Biochemist: The target is an acetyltransferase from Cyanophyceae: MYKIIKEVFKSRLERWFKSYIETYIEQYIKQYMFEGEFDEQIKNVILNHHLVYGDPQRLRLSKSCIVNNALFNLSSGNIYIGEDVFFGHNVSLITGTHDYNKLGKERMYDFPTEGNDILIEEGVWIASNVTVIGPCKIGKHSVVAAGAVVKDDVPSYHVVAGIPAKTIKEISTR

The starting antibody Fv, numbered sequentially along each chain, is: VH: QVQLVQSGAEVKKPGASVKVSCKAFGYTLSKGPVHWVRQAPGQGLEWVGWINYRFGITNYAQKFQGRVTMTRDTSISTAYMELSRLRSDDTAVYYCARKDDKDPQRIIWGQGTMVTVSS VL: DIQMTQSPSSVSASVGDRVTIACRASESVDYFLNWYQQRPGKAPQLLIYAAEFLASGVPSRFSGSGSGTDFTLTINSLQPEDFATYYCQQYARQRPTFGGGTKLEIK

Predicted starting complex, target first:
């Protein structure tokens, strides 16, 4: 009699505990994923966290810069971002390249790992959806208009736009 | 034809500094860094650091942080490596090296500079 | 930094022999591995790049293989000019590192 009562009680406790754990886990996951916290984390990553491809030691960001969700491709060079530089969103800085004169595995595997550095000098504003292709220096206090593709150096105090980017204004230095 | 010509051999005492030059001939301004590699007598190759020739930005091996300074003078196509607070174990041949911009399968080496540190 | 370990540290061999030299990385370097040949008193020369491709002017008796952490240099039918020291070097990171070298000596 005691053995039978003990086994029934133990079985009911185990089933109760399992059900409680499953319910609690389901409620926690639902709250986390669908009541804003998960959605806010995804938004934050999409909008505010930059992406690094390649060796992260090749990226040097100044403390005052704002790069948002920029992509930094470091495959073929280093990227240096100066003080008071700020980006819009979806900016891509690309050092990576391959030799289109090579075929097959050699094209894929043999590419420059250095030399295509990008330097963004102090005070530069890079608007949204800009692509910068190294090697390239963007001179201090210059502005790159939204959607531009920069493949050549930009002088200081210039506004550039278009594909490929070209000077459209010079900024008054006072 | 690109050549890298380094400065001549140097004999230094412990605690001194040495500055080795590496001058490029037969080539215009390049995209790639200049690397410095040393080799102690009878020993293997050791990477010291690189300088981005175009921008003057540097990266040093951890063991040389605080003792090595790499610079360049683009007006005379020359890179420099200065090593301070010399010790006897800094005795080595110091090489500069870089990739050929037109044939990245080729690495151009300087002839090497012997630095001897002795009391 | 990635540590590169070569083995053996030296090899004695005769002209016409086949020699194999190993190189191991402390973490994956994918295919970003060079092999250098250094003759006494001279600067190193690039022999193999991207683990398997011959540099310009390198004889076909040289071959490279491997990826990730384990790499091999093979010399088929040694010639008198092949007696030298061989180094592997990774370039997967901005701070390249060399193996300790393998000295190939005539028997």
């Amino acid at each position: 009699m005691y053995k039978i009562i003990k086994e029934v009680f133990k079985s009911r406790l185990e089933r109760w505990f399992k059900s409680y754990i499953e319910t609690y886990i389901e409620q926690y996951i639902k709250q986390y994923m669908f009541e804003g916290e998960f959605d806010e984390q995804i938004k934050n990553v999409i909008l505010n966290h930059h992406l690094v491809y390649g060796d992260p030691q090749r990226l040097r960001l100044s403390k005052s810069c704002i790069v948002n969700n920029a992509l930094f491709n470091l495959s073929s060079g280093n990227i240096y971002i100066g003080e008071d530089v700020f980006f819009g969103h979806n900016v891509s800085l690309i050092t990576g390249t391959h030799d289109y004169n090579k075929l097959g595995k050699e094209r894929m595997y043999d590419f420059p790992t250095e030399g295509n550095d990008i330097l963004i000098e102090e005070g530069v504003w890079i608007a949204s959806n800009v692509t910068v292709i190294g090697p390239c220096k963007i001179g201090k206090h210059s502005v790159v208009a939204a959607g531009a593709v920069v493949k050549d150096d930009v002088p200081s105090y210039h506004v550039v736009a278009g594909i490929p980017a070209k000077t459209i204004k010079e900024i008054s230095t006072r | 034809q690109v050549q890298l010509v380094q400065s001549g051999a140097e004999v230094k005492k412990p605690g001194a500094s040495v500055k080795v030059s590496c001058k490029a001939f037969g080539y215009t301004l390049s995209k790639g860094p200049v690397h410095w590699v040393r080799q102690a007598p009878g020993q293997g190759l050791e990477w010291v650091g690189w300088i981005n020739y175009r921008f003057g930005i540097t990266n040093y091996a951890q063991k040389f942080q605080g003792r090595v300074t790499m610079t360049r003078d683009t007006s005379i196509s020359t890179a420099y490596m200065e090593l301070s607070r010399l010790r006897s174990d800094d005795t080595a041949v110091y090489y500069c090296a870089r990739k050929d911009d037109k044939d990245p399968q080729r690495i151009i080496w300087g002839q090497g500079t012997m630095v001897t540190v002795s009391s | 930094d990635i540590q590169m370990t070569q083995s053996p540290s030296s090899v004695s061999a005769s002209v016409g022999d086949r020699v194999t030299i190993a190189c191991r990385a402390s973490e994956s370097v994918d295919y970003f591995l060079n092999w250098y040949q250094q003759r006494p008193g001279k600067a190193p020369q690039l022999l193999i790049y991207a683990a398997e491709f011959l540099a310009s002017g390198v004889p076909s008796r040289f071959s490279g293989s491997g990826s990730g952490t384990d790499f091999t240099l093979t010399i088929n039918s040694l010639q008198p000019e092949d007696f030298a020291t061989y180094y592997c070097q990774q370039y997967a990171r901005q701070r390249p590192t060399f193996g300790g070298g393998t000295k190939l000596e005539i028997k």

How does it sit?

Structural biologist: The structures and binding effects are all computed, not measured, and may be mistaken. Heavy F55 in CDR-H2 rests against target D117, L119 and K137, while heavy R54 pairs with target D153. Heavy P33 and H35 meet target E114. Light-chain aromatics cover target residues between K105 and T113, and CDR-L3 reaches target D55, Q57 and R58.

Biochemist: The first round is light Y31H/Q94V. Light Y31 lies against target Y109; light Q94 contacts target D55, Q57 and R58. What's the likely effect?

Structural biologist: Likely a gain in binding, making this the current lead. Light H31 still meets target Y109. Light V94 gives up a hydrogen bond to the target's Q57 backbone but keeps the packing and its own backbone bond to D55. A compact nonpolar group may suffice there, though either mutation could be responsible.

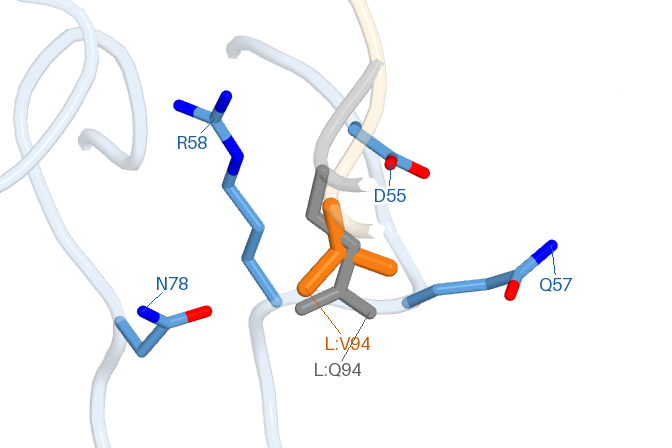
Light Q94V beside target D55, Q57, R58 and N78, with the old side chain gray, the new orange and target residues blue. Only one of the repeated predictions is pictured each time, with dashes for its possible hydrogen bonds; the description keeps to bonds found in a majority of the models.

Biochemist: Can I order light H31L, at that contact with target Y109, without worrying about losing binding?

Structural biologist: Yes, predicted binding holds steady, and the lead keeps histidine. Leucine also leans on target Y109, suggesting that this contact needs no ring.

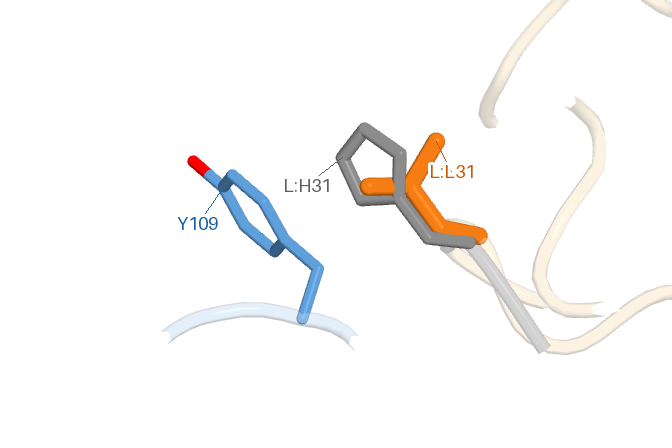
Light H31L beside target Y109.

Biochemist: Heavy K31 grazes target G115 and P135, and light R93 rests on target D55. What is the expected affinity change for heavy K31T/light R93K?

Structural biologist: None to speak of, so neither carries forward. Threonine brushes only target G115, while lysine stays against D55. Presumably one contact is marginal and the other swap conservative.

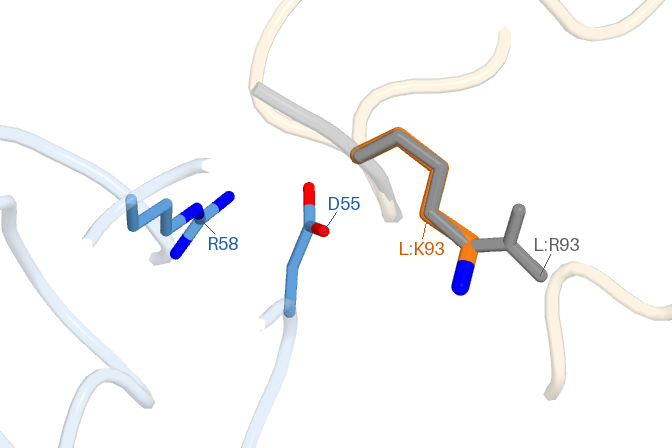
Light R93K with target D55 and R58.

Biochemist: Heavy P104, in CDR-H3, has no consistent target contact. Would you keep heavy P104Y or drop it?

Structural biologist: Keep it; modelled binding improves, and it joins the lead. Tyrosine lies against target D110, F111 and P112 and hydrogen-bonds to K102 and D110. Its ring probably covers unused surface while its hydroxyl suits the charged neighbours.

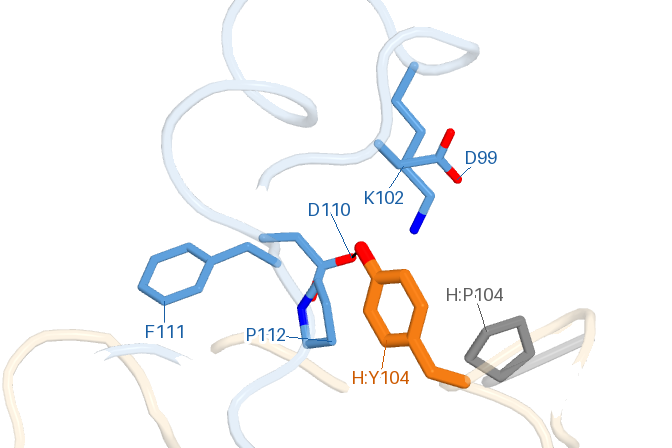
Heavy P104Y among target K102, D110, F111 and P112.

Biochemist: Heavy P33 touches target E114, and light V94 sits by target D55, Q57 and R58. What's the likely effect of heavy P33H/light V94E?

Structural biologist: Likely a loss in binding, so the lead stands. Histidine hydrogen-bonds to target N78 and E114. Glutamate bonds to target N78 and pairs with R58, but also approaches the negative D55. Repulsion, or lost packing at heavy H35 and light F32, may outweigh the new bonds; the two mutations' effects can't be separated.

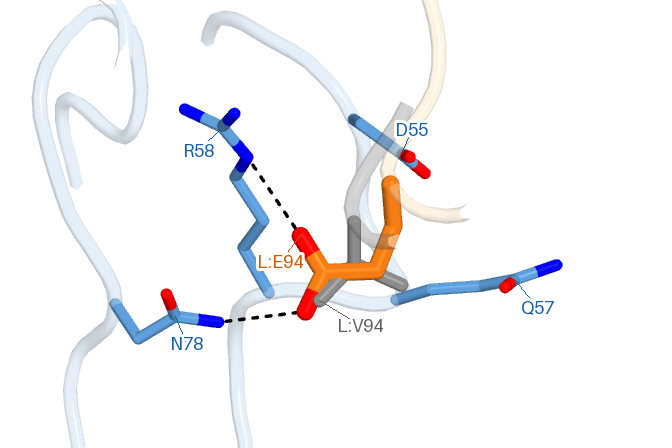
Light V94E with target D55, Q57, R58 and N78.

Biochemist: Light R95 hydrogen-bonds to target Q57. Can I safely order light R95I?

Structural biologist: No, binding is predicted to drop, so arginine stays. Isoleucine only skims target Q57, and light F32 loses its packing against target T113. The missing side-chain hydrogen bond is a plausible cause.

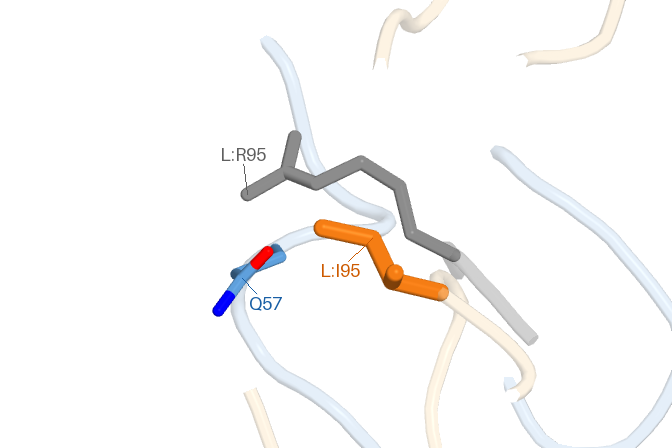
Light R95I beside target Q57.

Biochemist: Heavy T58 bonds through its backbone to target R60. What affinity change is expected for heavy T58Y?

Structural biologist: A predicted decrease, so threonine stays. The backbone bond survives, and the local contacts don't explain the result. Farther away, heavy Y104 loses its hydrogen bond to target D110.

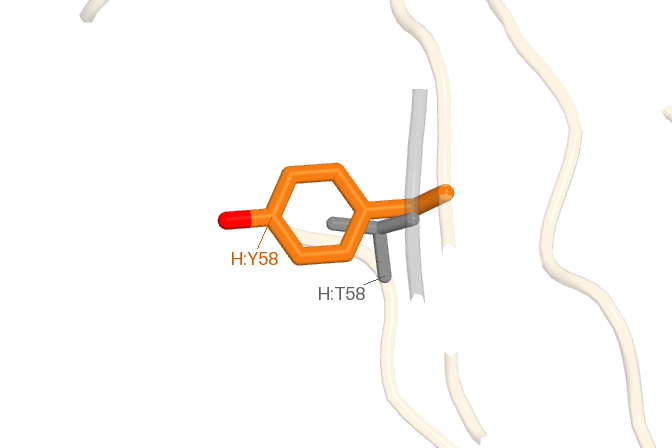
Heavy T58Y, with no target residue near enough to draw.

Biochemist: Heavy F55R replaces the ring against target D117, L119 and K137. Keep it or drop it?

Structural biologist: Drop it; predicted binding suffers badly. Arginine forms a salt bridge with target D153, but abandons the ring's packing and puts positive charge near K137. Heavy T58 also loses its bond to target R60. The target's leucine and lysine stem probably prefer a nonpolar partner.

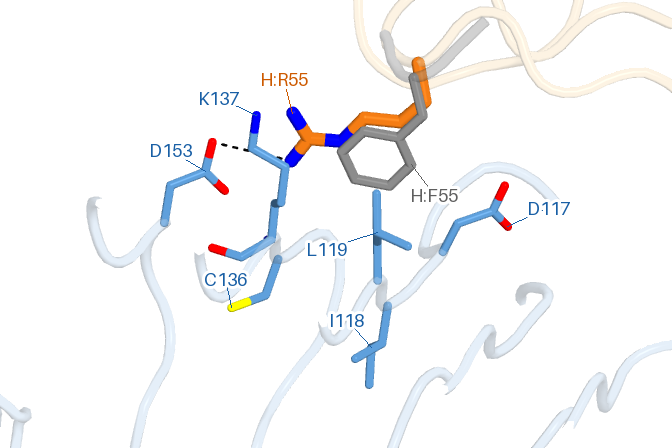
Heavy F55R among target D117, L119, K137 and D153.

Biochemist: Heavy N59 only just reaches target R60. What's the likely effect of heavy N59H?

Structural biologist: Likely a large loss in binding, leaving the lead unchanged. Histidine gains a hydrogen bond to target Y80, while heavy Y104 and light A50 each lose an interaction with target D110. The bigger side chain may disturb how the antibody sits.

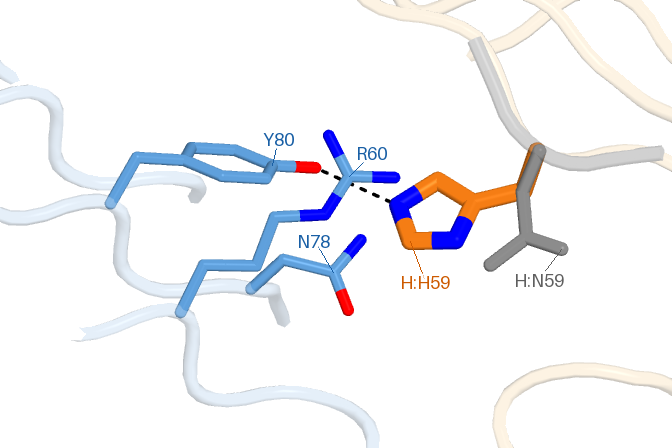
Heavy N59H with target R60, N78 and Y80.

Biochemist: In the current lead, heavy K31 lies against target G115 and P135, and light Y91 against target T113. Can I order heavy K31P/light Y91K without losing binding?

Structural biologist: Yes, binding is expected to hold, though the lead stays as it is. Proline retains the contact with target P135, and lysine trades packing for a salt bridge to target E114. Gains and losses may cancel.

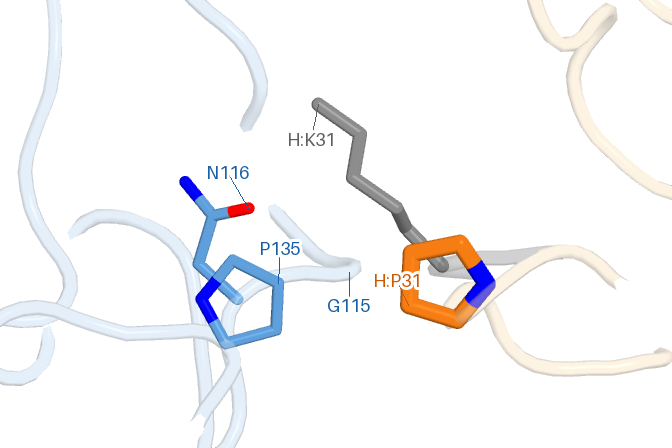
Heavy K31P beside target G115, N116 and P135.

Biochemist: Heavy Q105 now hydrogen-bonds to target K102 and D110, while light A55 makes no lasting contact. What is the expected affinity change for heavy Q105R/light A55L?

Structural biologist: A predicted increase, and both enter the lead. Arginine forms salt bridges with target D99 and D110 and lies along K102 despite their like charges. Leucine still has no stable target contact. The salt bridges seem the likelier cause, but neither mutation appears alone.

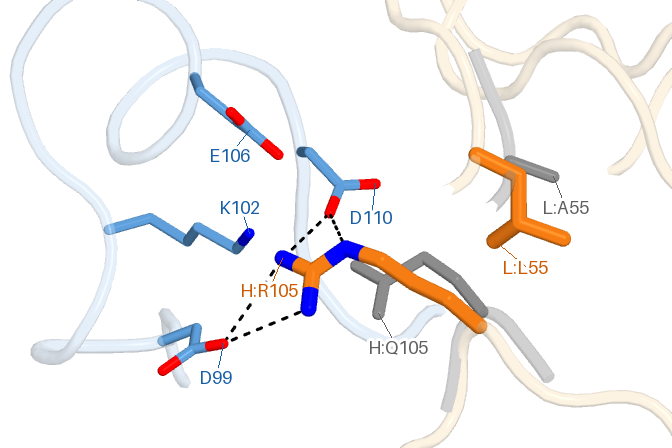
Heavy Q105R/light A55L with target D99, K102, E106 and D110.

Biochemist: Heavy N59E revisits that glancing contact with target R60. Would you keep it or drop it?

Structural biologist: Drop it; modelled binding suffers, even though glutamate makes a salt bridge with target R60. The contacts offer no explanation. Both glutamate and histidine are larger than asparagine, so space may be limiting.

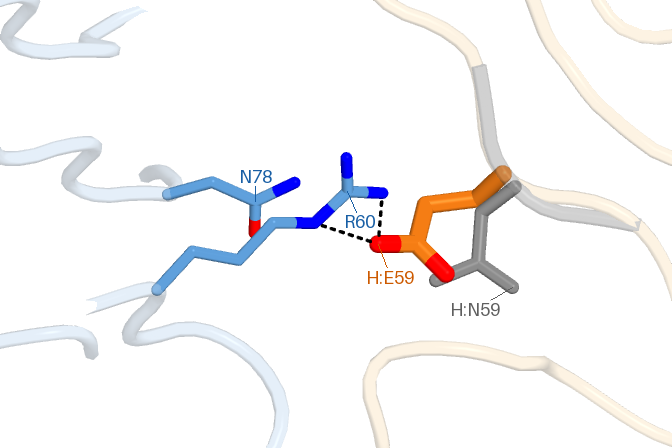
Heavy N59E beside target R60 and N78.

Biochemist: Heavy G32, in CDR-H1, brushes target G115. What's the likely effect of heavy G32Y?

Structural biologist: Likely a gain in binding, and the lead takes it. Tyrosine covers target E114 and G115. New hydrogen bonds also link heavy K31 to target N116, and the backbones of light Y91 and A92 to target T113 and R58, respectively. Filling that space may settle both chains against the target.

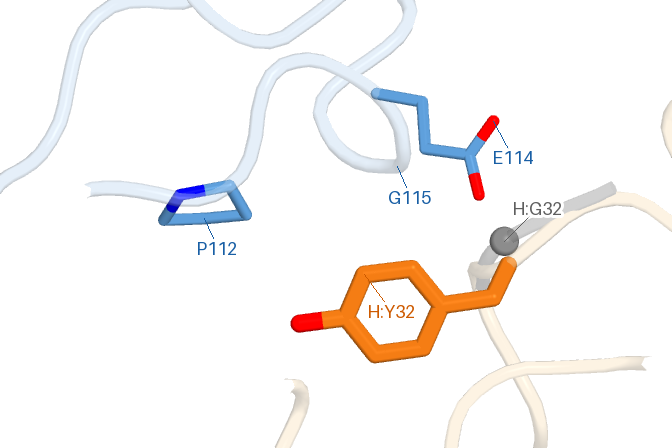
Heavy G32Y with target P112, E114 and G115.

Biochemist: Heavy Y104 bonds to target D110 and rests on D110, F111 and P112. Can I order heavy Y104G without risking binding?

Structural biologist: No, computed binding drops, so tyrosine stays. Glycine holds none of those contacts, and heavy R105 stops packing against target K102. Like the comparison with proline, this suggests that the tyrosine side chain itself matters.

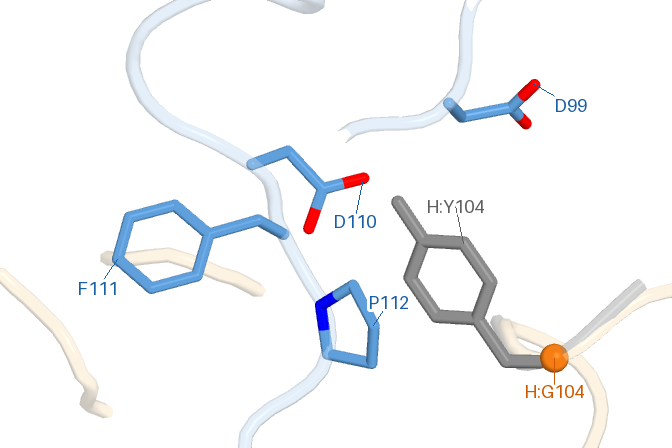
Heavy Y104G among target D99, D110, F111 and P112.

Biochemist: Which design comes out best overall?

Structural biologist: The one with heavy G32Y/P104Y/Q105R and light Y31H/A55L/Q94V. It is predicted to bind far better than the start, with a confidently modelled interface: VH: QVQLVQSGAEVKKPGASVKVSCKAFGYTLSKYPVHWVRQAPGQGLEWVGWINYRFGITNYAQKFQGRVTMTRDTSISTAYMELSRLRSDDTAVYYCARKDDKDYRRIIWGQGTMVTVSS VL: DIQMTQSPSSVSASVGDRVTIACRASESVDHFLNWYQQRPGKAPQLLIYAAEFLLSGVPSRFSGSGSGTDFTLTINSLQPEDFATYYCQQYARVRPTFGGGTKLEIK

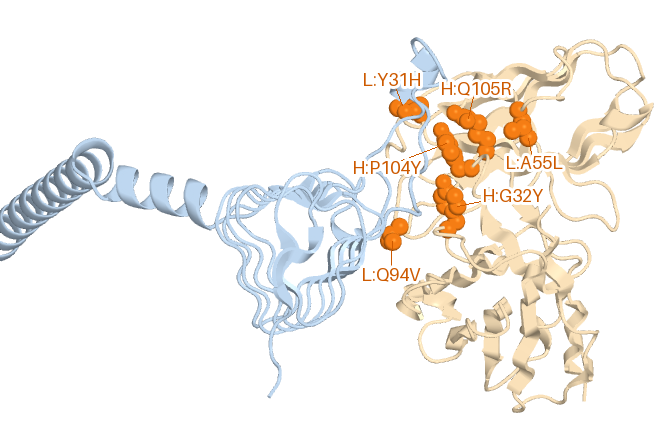
The whole final complex, with the target pale blue, the binder pale orange and side chains that differ from the start as orange spheres.

Biochemist: So what does this target want from a binder?

Structural biologist: The predictions favor aromatic rings at three heavy positions: Y32 on target E114 and G115, F55 on target L119 and K137, and Y104 on target D110 through P112. They also favor a hydrogen-bond donor, light R95, facing target Q57. Heavy R105 by target D99 and D110, and light V94 by target Q57 and R58, look suitable, though their evidence comes from paired mutations. Light 31 accepts histidine or leucine, and heavy 31 appears tolerant.

They disfavor arginine at heavy 55, tyrosine at heavy 58, larger replacements for heavy N59, stripping the ring from heavy 104, and combining heavy H33 with light E94. A new salt bridge or hydrogen bond is not enough here: several variants gain one and still lose predicted affinity.